The target is an anti-sigma factor antagonist from Alphaproteobacteria, or possibly one domain of it. Proteins of this family help regulate bacterial transcription.

The site spans several helices and adjoining loops. It includes a polar stretch from Asp52 to Ser54, the nearby Ile22 and Arg29, and a hydrophobic patch formed by Ile60, Val85, Ile88, Leu89 and Phe91. The binder is a 93-residue minibinder that faces the site with its first and fourth helices.

Target sequence: MAFEIDHTDEATILTLSGDINISSSSELRAALSKAPAERDLIIYSAELNYIDSSGVACLIMAYKQLAAAGAKVRLANPAAALMNVLKILKFDSLFSIEND

Starting binder: DARLALMFTTVIAAYNKLGFGDPRADDLIDRMRRVATGDDDDAFAKFKKILKELKKVIKKDGKKNKKKEKFIDFLDDNMELVEVLEEMEEEDN

Here is the predicted structure of the unmutated complex.
Amino acid sequence: MAFEIDHTDEATILTLSGDINISSSSELRAALSKAPAERDLIIYSAELNYIDSSGVACLIMAYKQLAAAGAKVRLANPAAALMNVLKILKFDSLFSIEND
Amino acid sequence: DARLALMFTTVIAAYNKLGFGDPRADDLIDRMRRVATGDDDDAFAKFKKILKELKKVIKKDGKKNKKKEKFIDFLDDNMELVEVLEEMEEEDN
């Protein structure tokens, strides 16, 4: 499984793992489109090996949905695999980056 | 442009996994490569237009299947990214 989604009282929790590519991006997009836009989305990526532009597109879609409702996408200790792609695409400023 | 080059690399990997084998799609991939690695003033618009054309070619060709559906969704995702990149370019100007 390349991702899991869980819900808490405060936020939607997305955990990324393995490879996010065409094999998983349609399912990721579908799952994120169902998430309540009024709650923050917290993304954990410690086990993420690879993410491509289609995976990032899913995160941008979630960002736009949440921003319209006043919520934020928060990256918790983002892995290098995620940050590298975001920096290349210059999307890193759209997300709240939270390091311990 | 590094951003379009990254997107092109992603598209070609997905296209090869599809195993489509259509000369029209192959031509569009070659055009996309040239736009992604060139220095055209309107490269983002051209890249997005080629993605739209590729989507049309995939949709026209025969029987619907799961691999084609995933690839079409993948192309839509990349077109949305190009739109965001275009918006960011406009704000910088």

Every structure and binding outcome described here is computed, not measured. Each variant is built on and compared with the reference, the best design so far, which is initially the starting binder.

## Binder positions 14 and 73

With arginine in place of Ala14 and serine in place of Asp73, the binder is predicted to bind more weakly. Ala14 rests against the target's Ile22, while Asp73 only grazes its Ser26. The variant has no reliably modelled binding mode. A long, charged side chain may fit poorly beside the isoleucine, but either replacement could be responsible.

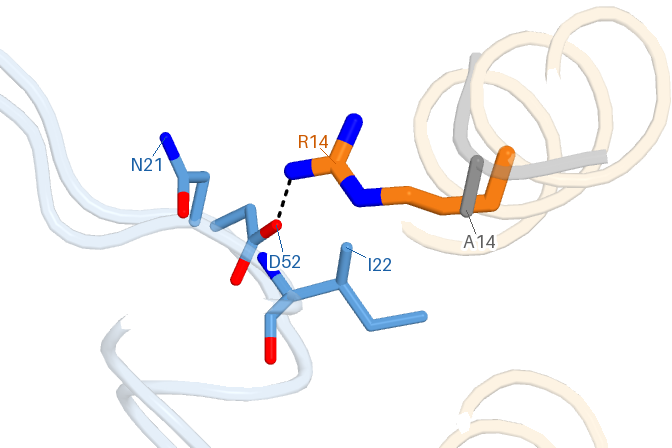
Arginine in place of binder Ala14 near target Asn21, Ile22 and Asp52, with the old side chain gray, the new one orange and target residues blue. In every panel, a dashed line is a polar contact in that particular model; the discussion ignores those that don't recur across predictions.

## Binder positions 3 and 88

Phenylalanine in place of Arg3 and tyrosine in place of Met88 give a predicted loss. The original residues lie against the target's Leu89 and Phe91, respectively. Rings might suit such hydrophobic partners, yet the variant's placement becomes uncertain, perhaps because they adapt less readily than flexible chains.

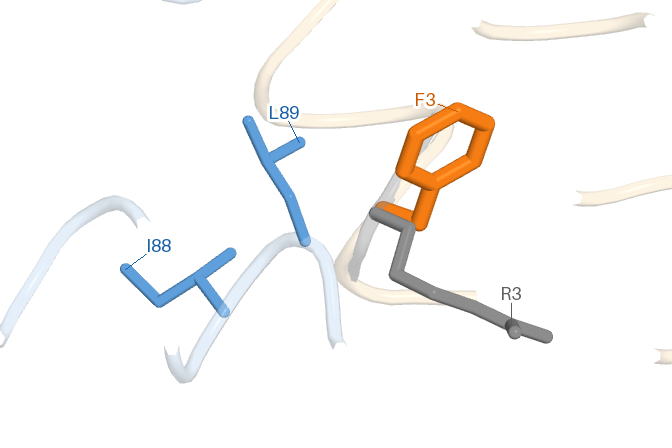
Phenylalanine in place of binder Arg3, with target Ile88 and Leu89.

## Binder position 77

Glutamate in place of Asp77 is predicted to impair binding. The aspartate forms a salt bridge with the target's Arg29 and nestles against its Ser54 and Ala57. Glutamate keeps the charge and adds just one methylene, yet no dependable complex emerges. This suggests that length matters here as well as charge.

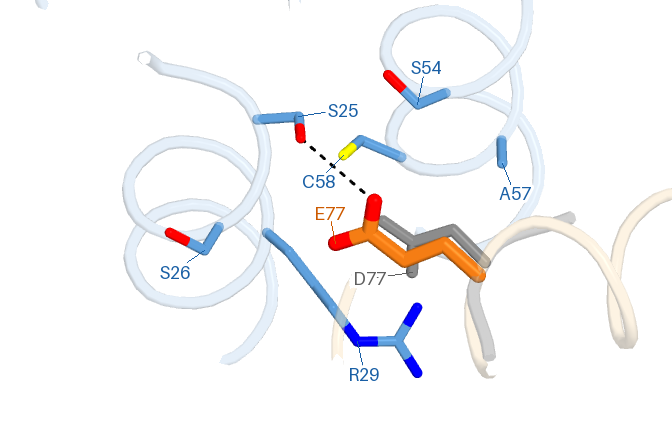
Glutamate in place of binder Asp77, with target Arg29, Ser54 and Ala57.

## Binder position 6

Phenylalanine in place of Leu6 is expected to enhance affinity. Leucine touches the target's Ile88 and Leu89. The ring keeps these partners and extends to Val85, Asp52 and Ser53, apparently filling space that leucine leaves empty. Elsewhere, binder Leu18 meets target Ile22, and binder Asp77 gains a hydrogen bond to target Ser54. This variant becomes the reference.

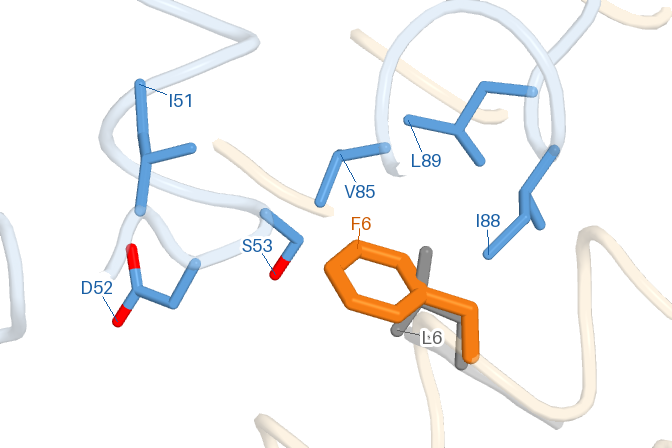
Phenylalanine in place of binder Leu6, with target Asp52, Ser53, Val85, Ile88 and Leu89.

## Binder positions 70 and 88

For valine in place of Lys70 and isoleucine in place of Met88, the predicted effect is negative. Both positions keep their target partners, Ile22 and Phe91 respectively, but the newly gained contacts of binder Leu18 and Asp77 disappear. The shorter, branched side chains may shift how the fourth helix sits, and Phe6 remains the only change carried forward.

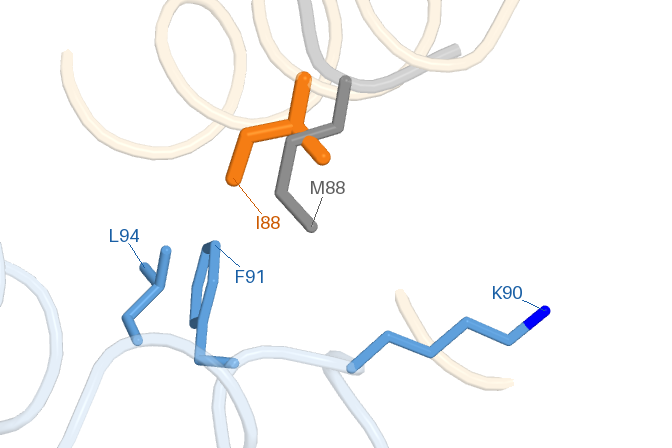
Isoleucine in place of binder Met88, with target Lys90, Phe91 and Leu94.

## Binder positions 77 and 88

Serine in place of Asp77 and aspartate in place of Met88 are expected to reduce affinity. Serine still touches the target's Ser54, but gives up the hydrogen bond to it, the salt bridge with Arg29 and the contact with Ala57. Asp88 leaves the target's Phe91, as is plausible for a charge facing a nonpolar ring. Both losses may contribute.

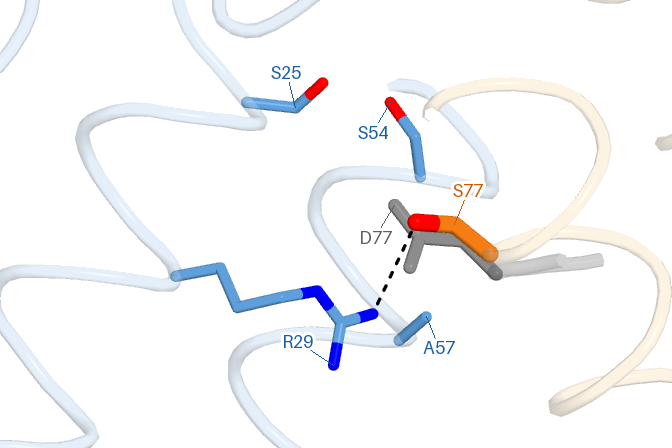
Serine in place of binder Asp77, with target Arg29, Ser54 and Ala57.

## Binder positions 18 and 74

Alanine in place of Leu18, together with tyrosine in place of Phe74, is predicted to impair binding. Alanine no longer reaches the target's Ile22. Tyrosine retains the ring's contacts with target Ile22 and Ser54 and adds a hydrogen bond to Asp52. Meanwhile, binder Lys17 loses its hydrogen bond to target Ser23, and binder Asp77 parts from target Ala57. The new bond apparently fails to offset these losses.

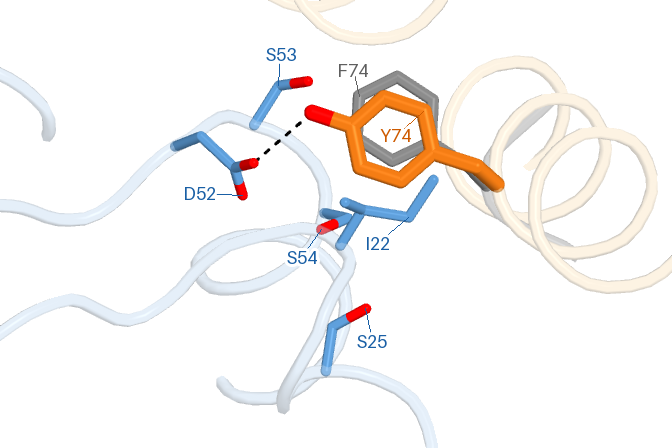
Tyrosine in place of binder Phe74, with target Ile22, Asp52 and Ser54.

## Binder positions 14 and 71

Valine in place of Ala14 and tyrosine in place of Phe71 produce a large predicted loss. Position 14 still rests on the target's Ile22, and position 71 still only brushes it. However, binder Thr10 loses its hydrogen bond and packing with target Ser53, and binder Lys17 its bond to target Ser23. Extra bulk may push the first helix away, though neither replacement is tested alone.

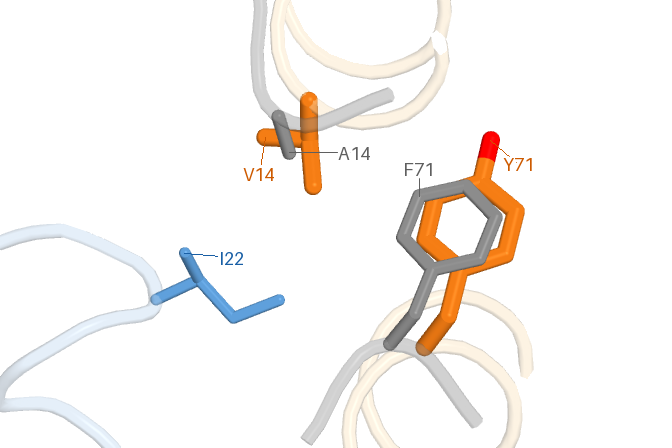
Valine in place of binder Ala14 and tyrosine in place of Phe71, with target Ile22.

## Binder positions 6 and 80

The variant with tyrosine in place of Phe6 and proline in place of Glu80 is predicted to bind more weakly. Tyrosine hydrogen-bonds to the target backbone from Ile51 to Ser53, but no longer packs against Asp52 or Ile88. Proline removes Glu80's salt bridge with the target's Arg29 and, lacking a backbone NH, may distort the helix. That damage could mask whatever tyrosine does by itself.

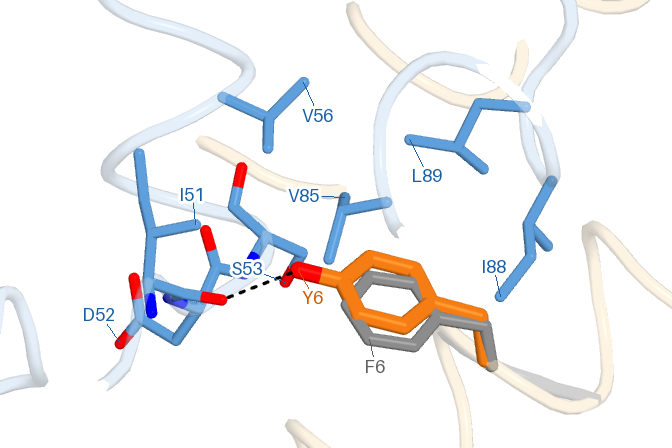
Tyrosine in place of binder Phe6, with target Ile51, Asp52, Ser53, Val85, Ile88 and Leu89.

## Binder positions 71 and 78

Glutamine in place of Phe71 and threonine in place of Asn78 have a negative predicted effect. Glutamine skims the target's Ile22 as the ring does, and threonine preserves the hydrogen bond to its Ser53. Binder Met7 and Lys17 gain packing contacts, while hydrogen bonds to target Ser23 and Ser54 vanish. These mixed changes offer no clear explanation.

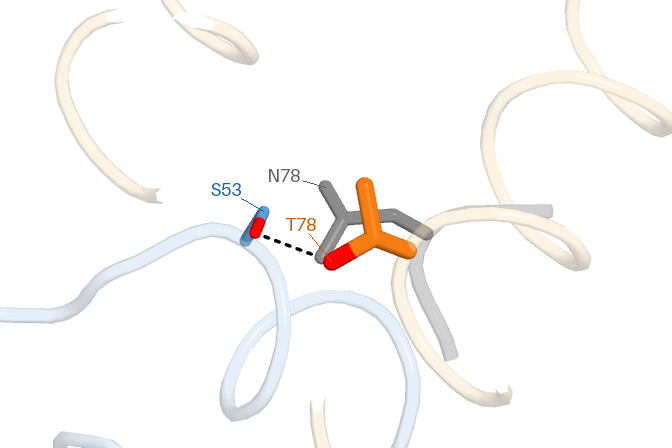
Threonine in place of binder Asn78, with target Ser53.

## Binder positions 70 and 74

Proline in place of Lys70 and methionine in place of Phe74 are expected to reduce affinity sharply. Both original residues lean on the target's Ile22, and Phe74 also covers its Ser54. The variant cannot be positioned with confidence. Proline may disrupt the helix, while methionine lacks the ring's broad, flat face.

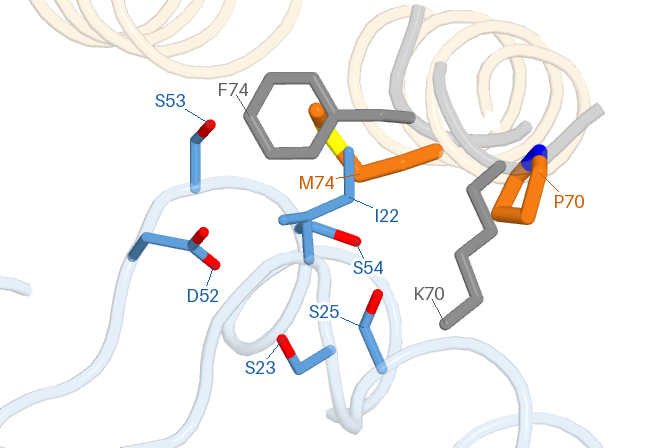
Methionine in place of binder Phe74 and proline in place of Lys70, laid onto the reference's pose, with target Ile22, Ser23, Asp52 and Ser54.

## Binder positions 68 and 78

Alanine in place of Lys68 and aspartate in place of Asn78 bring a predicted gain. Position 68 has no lasting target contact before or after. Aspartate keeps the hydrogen bond to the target's Ser53, and its charge may make it a stronger acceptor, although alanine could help by favoring the helix. Binder Thr10 trades packing on that serine for a bond to its backbone, and binder Met7 now touches it. Binder Lys17 moves from target Ser23 to Ile22. Both replacements enter the reference.

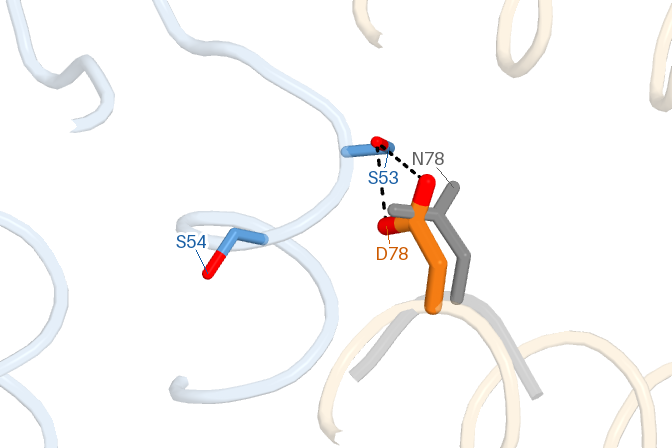
Aspartate in place of binder Asn78, with target Ser53 and Ser54.

## Binder position 71

Valine in place of Phe71 is predicted to impair binding. Both side chains touch the target's Ile22, but with valine, binder Met7 leaves target Ser53 and binder Thr10 loses its bond to that serine's backbone. Even relief of a like-charge approach between binder Arg3 and target Lys90 does not compensate. The phenyl ring may help hold the binder's helices in position.

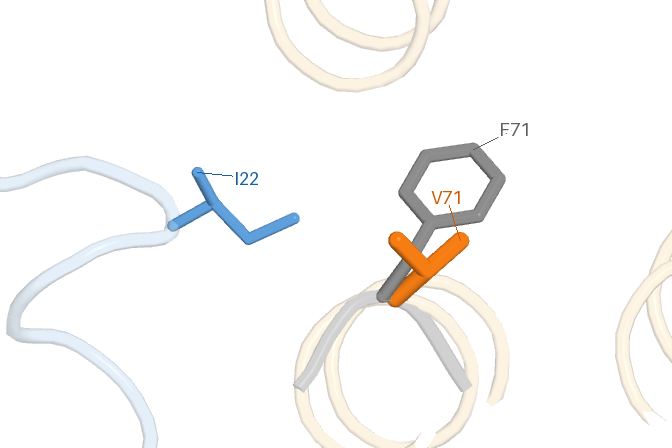
Valine in place of binder Phe71, with target Ile22.

## Binder position 74

Tyrosine in place of Phe74, this time alone, gives a predicted loss. The ring keeps its contacts with target Ile22, Asp52 and Ser54, and the hydroxyl again bonds to Asp52. Yet binder Lys70 leaves target Ile22, while binder Met7 and Thr10 lose the same Ser53 contacts as in the previous variant. Accommodating the hydroxyl seems to cost more than its hydrogen bond returns.

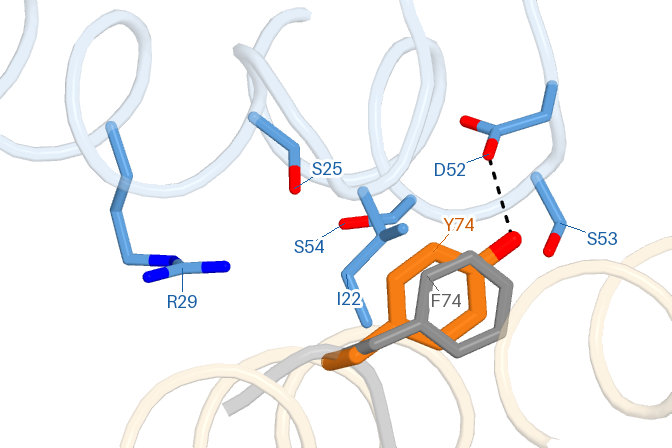
Tyrosine in place of binder Phe74, with target Ile22, Asp52, Ser53 and Ser54.

## Binder positions 31 and 84

Lysine in place of Arg31 and phenylalanine in place of Val84 are predicted to improve binding. Position 31, in the second helix, stays clear of the target. Valine touches target Ile60 and Phe91, and the larger ring reaches Lys64 and Leu94 as well. This wider coverage is the likelier cause, though the replacements are not separated. Binder Lys70 also gains a salt bridge with target Glu27, while binder Met7 leaves target Ser53. The reference takes up both changes.

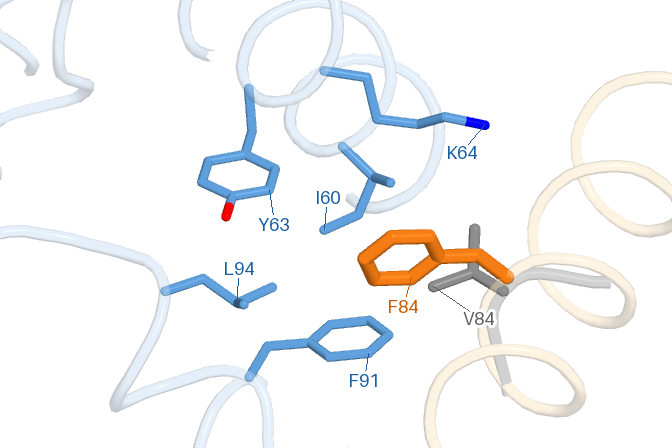
Phenylalanine in place of binder Val84, with target Ile60, Tyr63, Lys64, Phe91 and Leu94.

## Binder positions 10 and 74

With isoleucine in place of Thr10 and glutamate in place of Phe74, the binder is predicted to bind far more weakly. Threonine hydrogen-bonds to the side chain and backbone of target Ser53, and isoleucine has no hydroxyl to offer. Glutamate removes the ring from target Ile22 and Ser54 and may be repelled by the nearby Asp52. No trustworthy arrangement emerges to distinguish these possibilities.

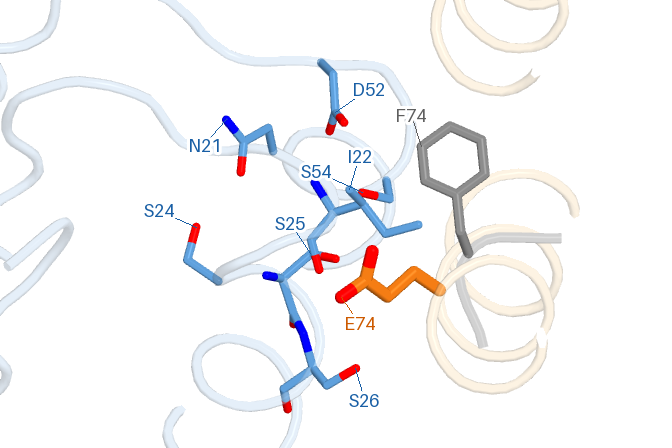
Glutamate in place of binder Phe74, laid onto the reference's pose, with target Ile22, Asp52 and Ser54.

## Binder positions 22 and 77

Asparagine in place of Asp22 and glycine in place of Asp77 have a strongly negative predicted effect. Binder Asp22 lies in a loop and makes no persistent target contact, whereas Asp77 pairs with the target's Arg29 and touches its Ser54. The variant's orientation is unresolved. Glycine is the likelier cause, since it removes the carboxylate and tends to destabilize helices.

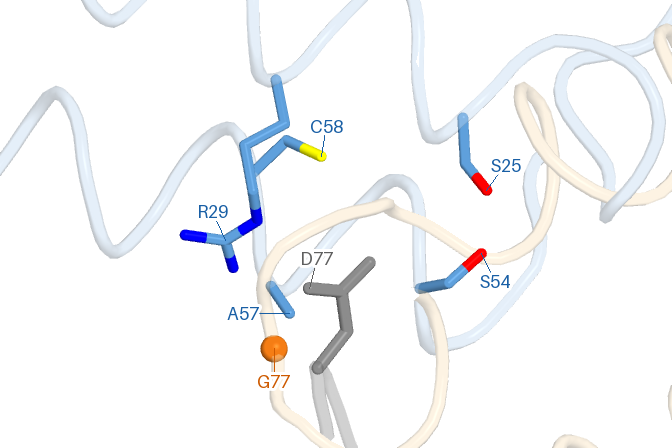
Glycine in place of binder Asp77, laid onto the reference's pose, with target Arg29, Ser54 and Ala57.

## The resulting design

The best design overall carries Phe6, Lys31, Ala68, Asp78 and Phe84. It is predicted to bind far more tightly than the starting binder, and its interface is modelled with confidence.

Final binder: DARLAFMFTTVIAAYNKLGFGDPRADDLIDKMRRVATGDDDDAFAKFKKILKELKKVIKKDGKKNKKAEKFIDFLDDDMELVEFLEEMEEEDN

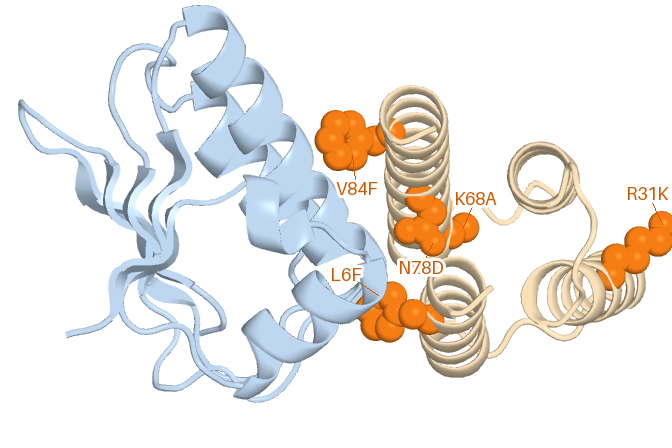
The whole final complex, with the target pale blue, the binder pale orange and side chains that differ from the start as orange spheres.

## What this target wants

The predictions favor broad coverage of the target's hydrophobic patch. Phenylalanine at binder position 6 reaches target Val85 and Leu89, and is the only predicted gain traced to a single replacement. Phenylalanine at binder position 84 spans target Ile60, Lys64, Phe91 and Leu94, while binder Leu81, Leu85 and Met88 complete the nonpolar surface against Phe91.

At the polar center, they favor short hydrogen-bonding side chains, with binder Thr10 and Asp78 engaging target Ser53. Target Arg29 is met by binder Asp77 and Glu80, and at position 77 even glutamate is a poorer predicted fit. Around target Ile22, the favored binder residues are a small alanine at 14, phenylalanines at 71 and 74, and a lysine at 70 that also reaches target Glu27.

The predictions argue against a hydroxyl on the ring at binder position 74 and against valine at 71. With less certainty, because these changes come in pairs, they also disfavor bulk at 14, losing the hydroxyl at 10, a negative charge at 74 or 88, and proline or glycine in the fourth helix.